Researcher: The target is a small CPxCG-related zinc finger protein from Halobacteria, possibly just one domain of it, and the binder is an 84-residue minibinder.

Target: MTCPDCGSERVTFGVPEDLRESLPEQSASATLCTHCLRLDPTDAATQDDPDFSAVSDAFPGGDAGVAMALAVGLLDSLALYRSEIADLLERVERGGTDPLLVLDRLAADPEIDPTFDPDRRRTQAEQLLYE

Starting binder: NNMTVEEELEETLKNAPLWIKDMAKEYGLSPEKVEKAKKFAKELFGPLFKIILENKDKLSRKERFEILKIGFDILEKYIESLAN

What is the site like?

Modeller: It spans the target's Glu21 to Gln26, Asp76 to Arg82, and Arg120 to Gln127, mixing charged side chains with a nonpolar patch at Ala79 and Leu80. The binder meets it mainly with helices 1 and 3. All the structures here are computed, as is every verdict on whether binding rises, falls or holds; nothing is measured. Each mutant is compared with the parent, the best design so far.

Researcher: Do p.Thr12Val, p.Trp19Phe, p.Lys36Arg and p.Phe65Leu together reduce the binder's affinity?

Modeller: No, predicted affinity seems steady, so the parent stays. In helix 1, Phe19 keeps the target's Ala79 but loses its Leu78 and Gln124. In helix 3, Leu65 keeps the target's Pro24 and Leu80 but loses Tyr81. Binder positions 12 and 36 make little or no contact. The smaller side chains appear tolerated, though opposing effects could cancel.

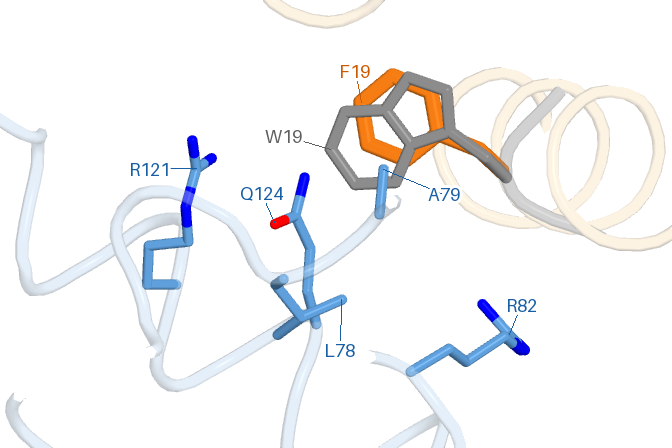
The p.Trp19Phe edit near target Leu78, Ala79 and Gln124, with the old side chain gray, the new one orange and target residues blue. Each close-up shows one of several predicted models, with close polar atoms joined by dashes; the text counts only contacts that most of the models share.

Researcher: Would ordering p.Thr12Trp, p.Lys14Leu, p.Tyr27Gln and p.Lys62Val give me a better binder?

Modeller: No, a much worse one is predicted. In the parent, Tyr27 hydrogen-bonds to the target's Arg120, and Lys62 forms a salt bridge with its Glu25, which valine cannot do. The mutant has no reliable modelled placement, so its contacts are unknown and no single edit can be blamed.

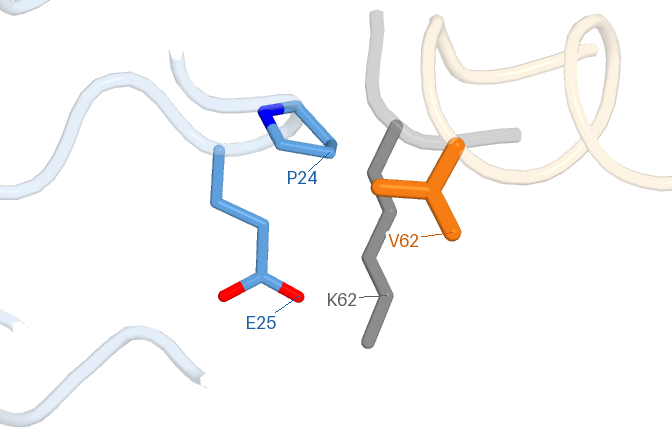
The p.Lys62Val edit with target Pro24 and Glu25.

Researcher: I'm deciding whether to order p.Leu18Met. Does it bind better or worse than the parent?

Modeller: Neither, it's predicted to be about the same, and isn't kept. Methionine in helix 1 lies against the target's Arg82 as leucine does. Either nonpolar side chain seems adequate beside that arginine.

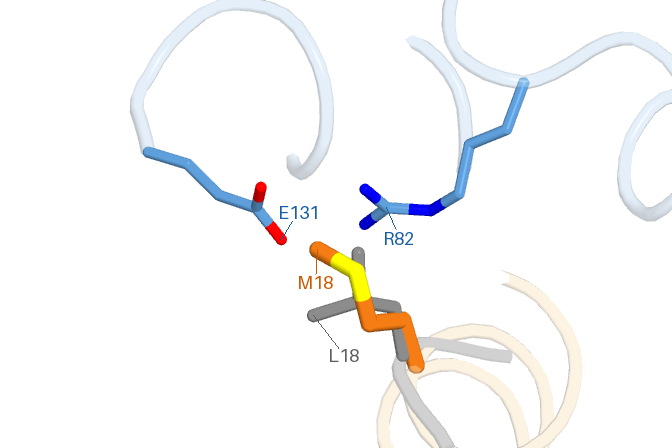
The p.Leu18Met edit with target Arg82 and Glu131.

Researcher: Do p.Glu11Asp, p.Leu18Tyr, p.Glu26Met and p.Glu76Tyr weaken binding?

Modeller: Yes, predicted affinity seems to decrease. The parent's Glu11 hydrogen-bonds to the target's Ser83, while its Glu26 and Glu76 pair with the target's Arg120 and Arg121. Removing two salt bridges while enlarging position 18 may be too much at once, but the mutant's position on the target is too uncertain to tell.

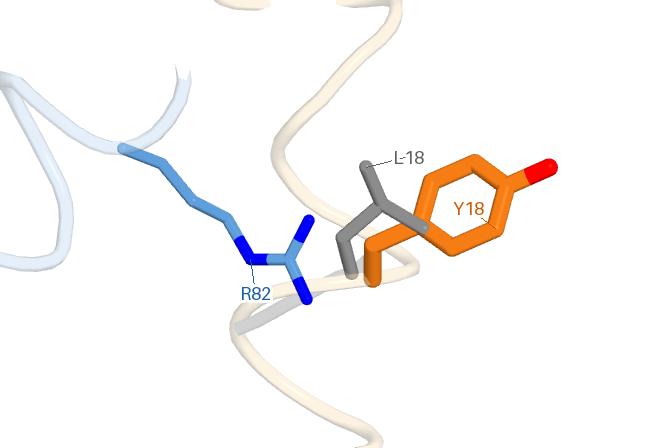
The p.Leu18Tyr edit near target Arg82, with the mutant laid onto the parent's pose.

Researcher: Would p.Asn1Ser, p.Glu26Leu, p.Phe65Leu and p.Glu80Leu make a better binder?

Modeller: Yes, a better one is predicted, and it becomes the parent. Binder positions 26 and 80 both give up salt bridges to the target's Arg120: Leu26 now rests against its Thr123, and the binder's Leu80 against Arg120 itself. Leu65 again loses the target's Tyr81, and Ser1 only grazes its Glu21. Three hydrogen bonds go elsewhere, while the binder's Asp22 gains a backbone one to the target's Gln127. Exposed salt bridges compete with water, so nonpolar packing may serve better here, though no edit is isolated.

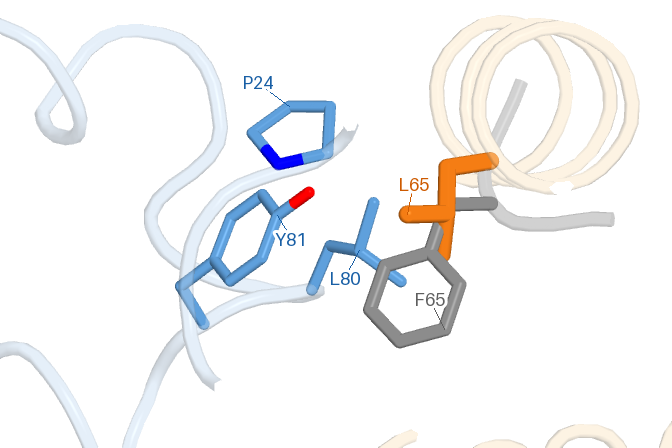
The p.Phe65Leu edit with target Pro24, Leu80 and Tyr81.

Researcher: Does p.Glu63Gln bind better or worse than this parent?

Modeller: Neither, binding is computed to be about level, so the parent stands. This helix 3 position makes no lasting target contact with or without its charge.

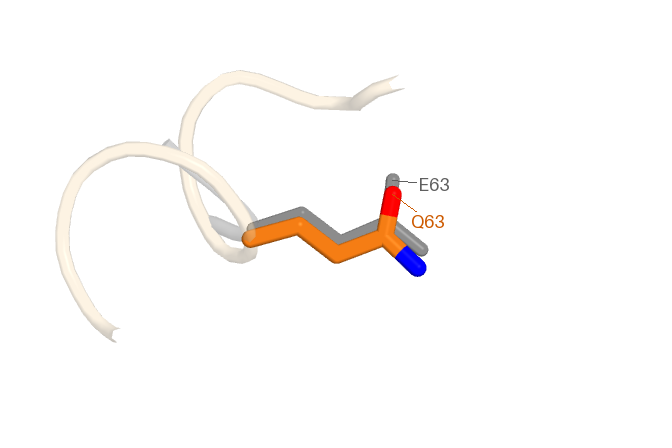
The p.Glu63Gln edit, with no target residue close enough to draw.

Researcher: Do p.Lys25Met and p.Asp73His reduce affinity?

Modeller: Yes, predicted affinity falls sharply. Binder position 25 only brushes the target's Gln127 either way. His73 removes a like-charge approach to the target's Asp76, which looks helpful, although the binder's Lys69 stops packing against that aspartate. These small contact changes don't explain so large a drop.

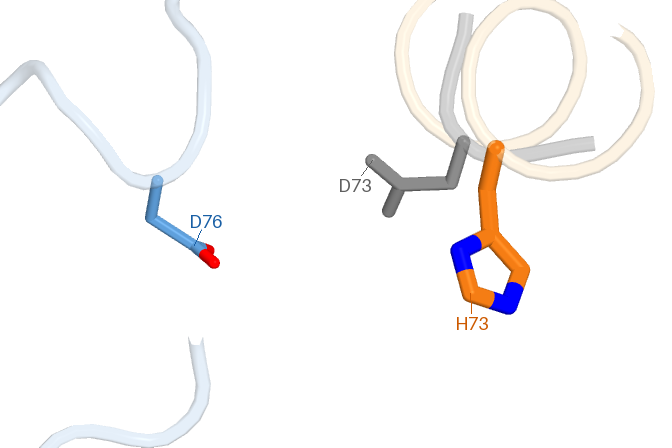
The p.Asp73His edit with target Asp76.

Researcher: Would ordering p.Leu65Gln, p.Lys69Arg, p.Phe72Asn and p.Asp73Glu get me a better binder?

Modeller: No, the prediction is far worse. All four lie in helix 3. Gln65 trades packing on the target's Pro24 and Leu80 for a hydrogen bond to its Tyr81, and Asn72 also loses the target's Leu80. Arg69 still touches the target's Asp76 but forms no salt bridge, and the binder's Lys62 loses its bridge to Glu25. Polar side chains probably cover the nonpolar patch poorly, though the blame can't be apportioned.

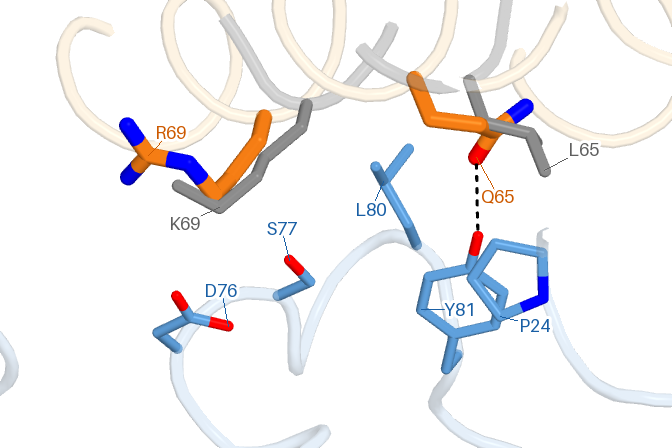
The p.Lys69Arg and p.Leu65Gln edits with target Pro24, Asp76, Ser77, Leu80 and Tyr81.

Researcher: I'm considering p.Trp19Arg, p.Lys25Tyr, p.Leu26Phe and p.Phe72Tyr. Better or worse?

Modeller: Worse; predicted binding drops steeply. The binder docks differently, with Arg19 and Tyr72 hydrogen-bonding to the target's backbone at Gly96 and Arg94, and positions 25 and 26 out of contact. In the parent, Trp19 and Phe72 both sit against the target's Ala79, so adding a charge and a hydroxyl there may disfavor the original fit.

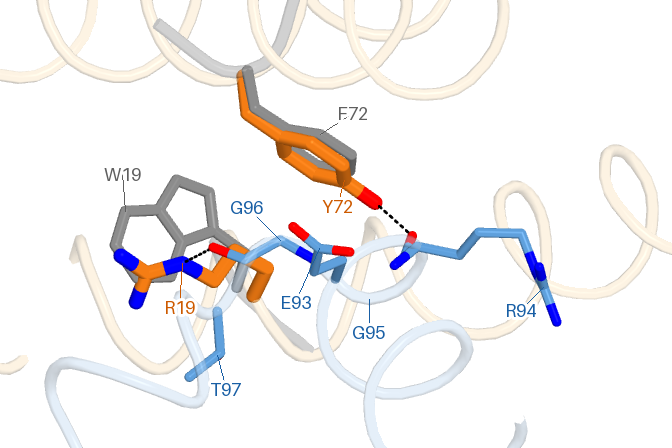
The p.Trp19Arg and p.Phe72Tyr edits near target Glu93 to Thr97, with the old binder laid onto the new pose.

Researcher: Do p.Ser1Asn, p.Trp19Phe, p.Leu26Glu and p.Leu80Lys lower affinity?

Modeller: Yes, the computed decrease is large. Glu26 regains its salt bridge with the target's Arg120 but also comes near its Asp117, a like charge. The binder's Lys80 loses the packing leucine had on Arg120, perhaps repelled by it. Phe19 keeps only the target's Ala79, and Asn1 makes little contact. This fits a preference for leucines around Arg120 without proving it.

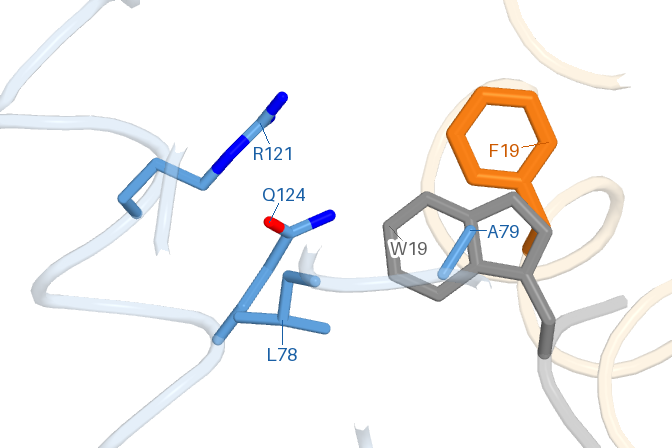
The p.Trp19Phe edit with target Leu78, Ala79, Arg121 and Gln124.

Researcher: Would p.Lys69Asn alone give me a better binder?

Modeller: No, it's expected to bind worse. Lys69 in helix 3 packs on the target's Asp76 and Ser77 and forms a salt bridge with the aspartate. The shorter, neutral asparagine reaches only Ser77, and its new hydrogen bond there apparently can't replace the charge pair.

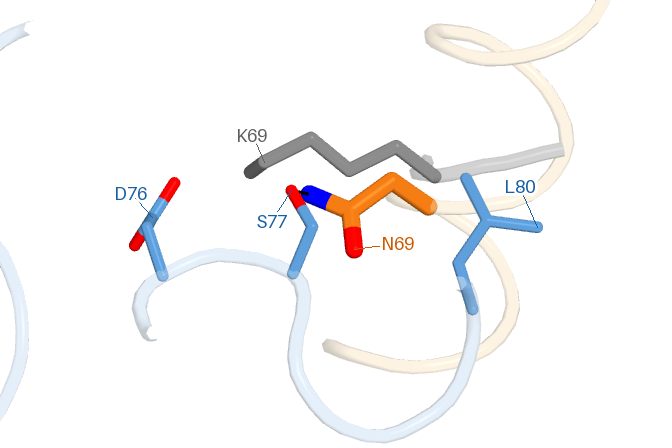
The p.Lys69Asn edit with target Asp76, Ser77 and Leu80.

Researcher: How do p.Ser1Tyr, p.Met23Ile, p.Lys25Thr and p.Leu80Trp compare with the parent?

Modeller: Predicted binding is far weaker. Tyr1 makes no stable contact, Thr25 still grazes the target's Gln127, Ile23 gains packing on its Gln124, and Trp80 stays against its Arg120. The binder's Leu65, however, comes off the target's Leu80. Bulkier or branched side chains may disturb the seating, but the contacts don't single out a cause.

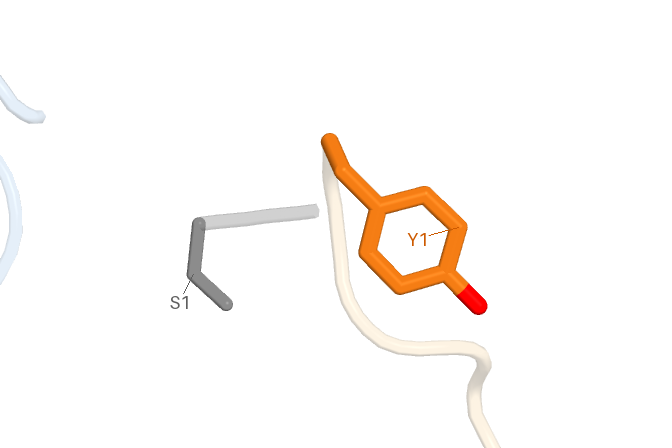
The p.Ser1Tyr edit, with the old binder laid onto the new pose and no target residue close enough to draw.

Researcher: Does p.Trp19Phe by itself reduce affinity?

Modeller: No, predicted affinity seems to increase, and this mutant becomes the parent. Phe19 keeps the target's Ala79 while giving up its Leu78 and Gln124. Meanwhile the binder's Asn15 gains a hydrogen bond to the Ala79 backbone, and its Met23 and Leu26 both pack on the target's Arg120. The smaller ring may let helix 1 settle better. In the earlier mutants carrying this edit, the accompanying changes may have masked its benefit.

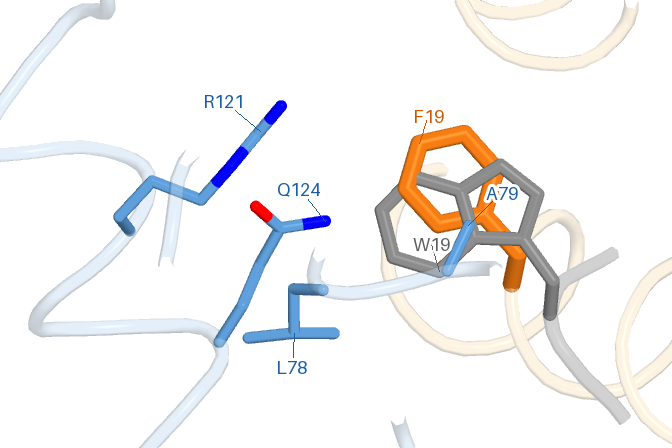
The p.Trp19Phe edit beside target Leu78, Ala79, Arg121 and Gln124.

Researcher: Would ordering p.Ser81Lys improve on that?

Modeller: No, an equivalent binder is predicted, so it isn't carried forward. Neither serine nor lysine at this helix 3 position holds any contact with the target.

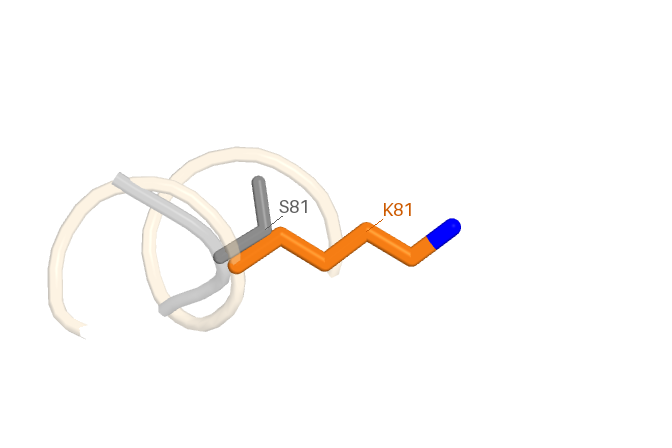
The p.Ser81Lys edit, with no target residue close enough to draw.

Researcher: I'm weighing p.Thr12Val with p.Lys21Arg. Better or worse than the parent?

Modeller: Better; predicted binding improves, and both edits are kept. In helix 1, Lys21 has no persistent contact, whereas Arg21 forms a salt bridge with the target's Glu131 despite nearing its positive Arg82. The binder's Asp22 also gains packing on the target's Gln127. Position 12 stays out of contact, so the new bridge is the likelier reason, but neither edit is tested alone.

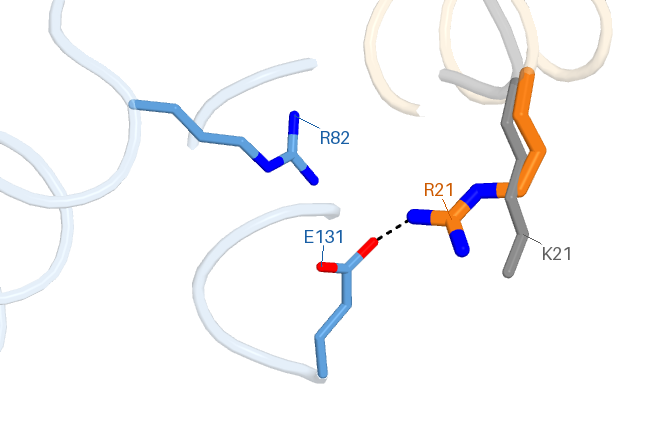
The p.Lys21Arg edit with target Arg82 and Glu131.

Researcher: Do p.Met23Gln and p.Lys58Ile reduce affinity?

Modeller: Yes, affinity is modelled to decrease. Gln23 swaps methionine's packing on the target's Arg120 for a hydrogen bond to its Gln124. The binder's Leu26 also leaves Arg120, and its Asn15 loses the target's Ala79 and Arg82. Position 58, in helix 2, stays clear of the target, which makes position 23 the suspect.

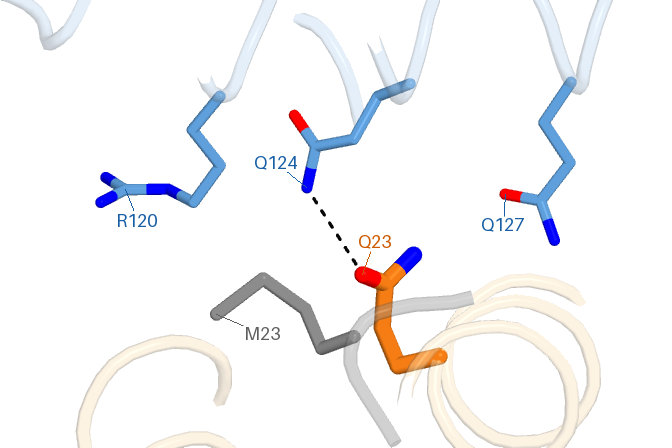
The p.Met23Gln edit with target Arg120, Gln124 and Gln127.

Researcher: Would p.Phe72Met give me a better binder?

Modeller: No, a far worse one is predicted. Methionine still touches the target's Ala79 and Leu80, so its own contacts don't explain the loss. But over in helix 1, Asn15 loses the target's Ala79 and Arg82, and Met23 loses its Arg120. The rigid ring may brace the interface in a way a flexible chain cannot.

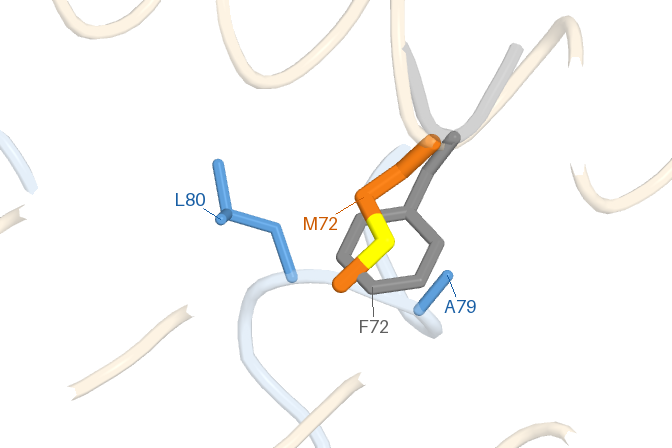
The p.Phe72Met edit with target Ala79 and Leu80.

Researcher: And p.Met23Gln on its own, better or worse?

Modeller: Worse; predicted binding drops, so this edit is harmful even without p.Lys58Ile. Gln23 again leaves the target's Arg120 for Gln124, and the binder's Asn15 again loses its contacts. The bridge from the binder's Arg21 to Glu131 goes too. Nonpolar packing here seems worth more than a hydrogen bond.

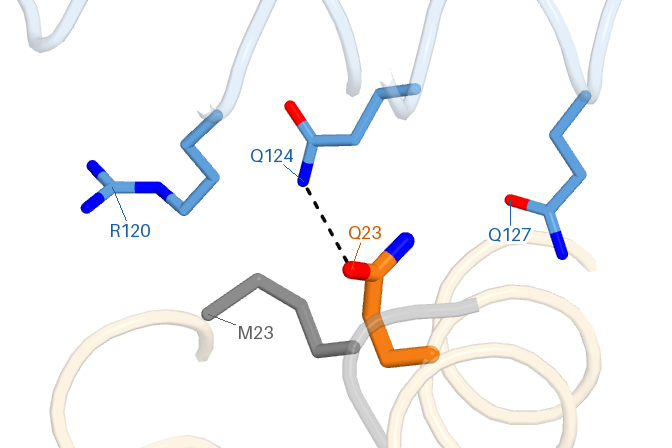
The p.Met23Gln edit beside target Arg120, Gln124 and Gln127.

Researcher: Do p.Ser1Glu, p.Leu26Asn, p.Leu65Met and p.Lys69Leu weaken binding?

Modeller: Yes, predicted affinity seems to decrease. The binder shifts to another pose, with Met65 on the target's Glu93, Leu69 on its Gly96 to Asp98, and Glu1 near its like-charged Asp87. Asn26 makes no firm contact. Losing both the bridge to the target's Asp76 and the leucine against its Arg120 may unseat the binder, though the edits can't be separated.

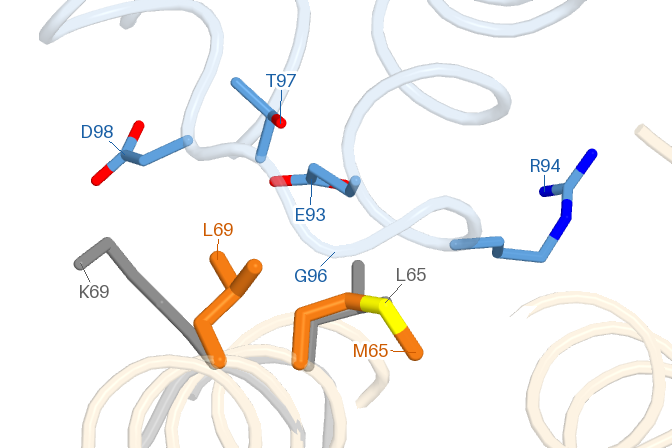
The p.Lys69Leu and p.Leu65Met edits near target Glu93, Arg94, Gly96, Thr97 and Asp98, with the old binder laid onto the new pose.

Researcher: Which design comes out best overall?

Modeller: The one carrying p.Asn1Ser, p.Thr12Val, p.Trp19Phe, p.Lys21Arg, p.Glu26Leu, p.Phe65Leu and p.Glu80Leu. It is predicted to bind far better than the starting design, with a confidently modelled interface.

Final binder: SNMTVEEELEEVLKNAPLFIRDMAKLYGLSPEKVEKAKKFAKELFGPLFKIILENKDKLSRKERLEILKIGFDILEKYILSLAN

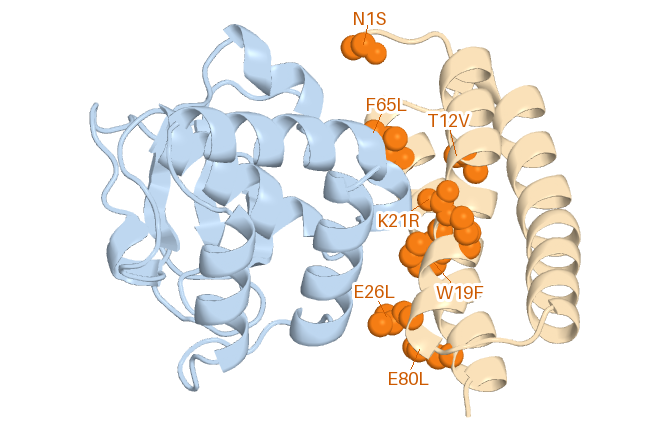
The whole final complex, target pale blue and binder pale orange, with side chains that differ from the start as orange spheres.

Researcher: So what does this target want from a binder?

Modeller: The predictions favor nonpolar cover for the target's Ala79 and Leu80, supplied by the binder's Phe19, Leu65, Leu68 and Phe72. Phenylalanine is preferred over tryptophan at 19 and strongly over methionine at 72. Around the target's Arg120 they favor methionine at binder position 23 and, on evidence from combined edits only, leucines at 26 and 80.

Charge pairs surround that packing. The binder's Lys69 with the target's Asp76 is the best supported, and the binder's Arg21 with Glu131 probably helps. The binder's Asp22, Lys62 and Glu76 also pair with the target's Arg82, Glu25 and Arg120/Arg121 respectively, but aren't tested singly. Binder position 18 accepts leucine or methionine, and the edits at 63 and 81 make little difference.

The predictions argue against putting polar or charged side chains on the nonpolar patch, and against trading packing or the Lys69 salt bridge for a new hydrogen bond.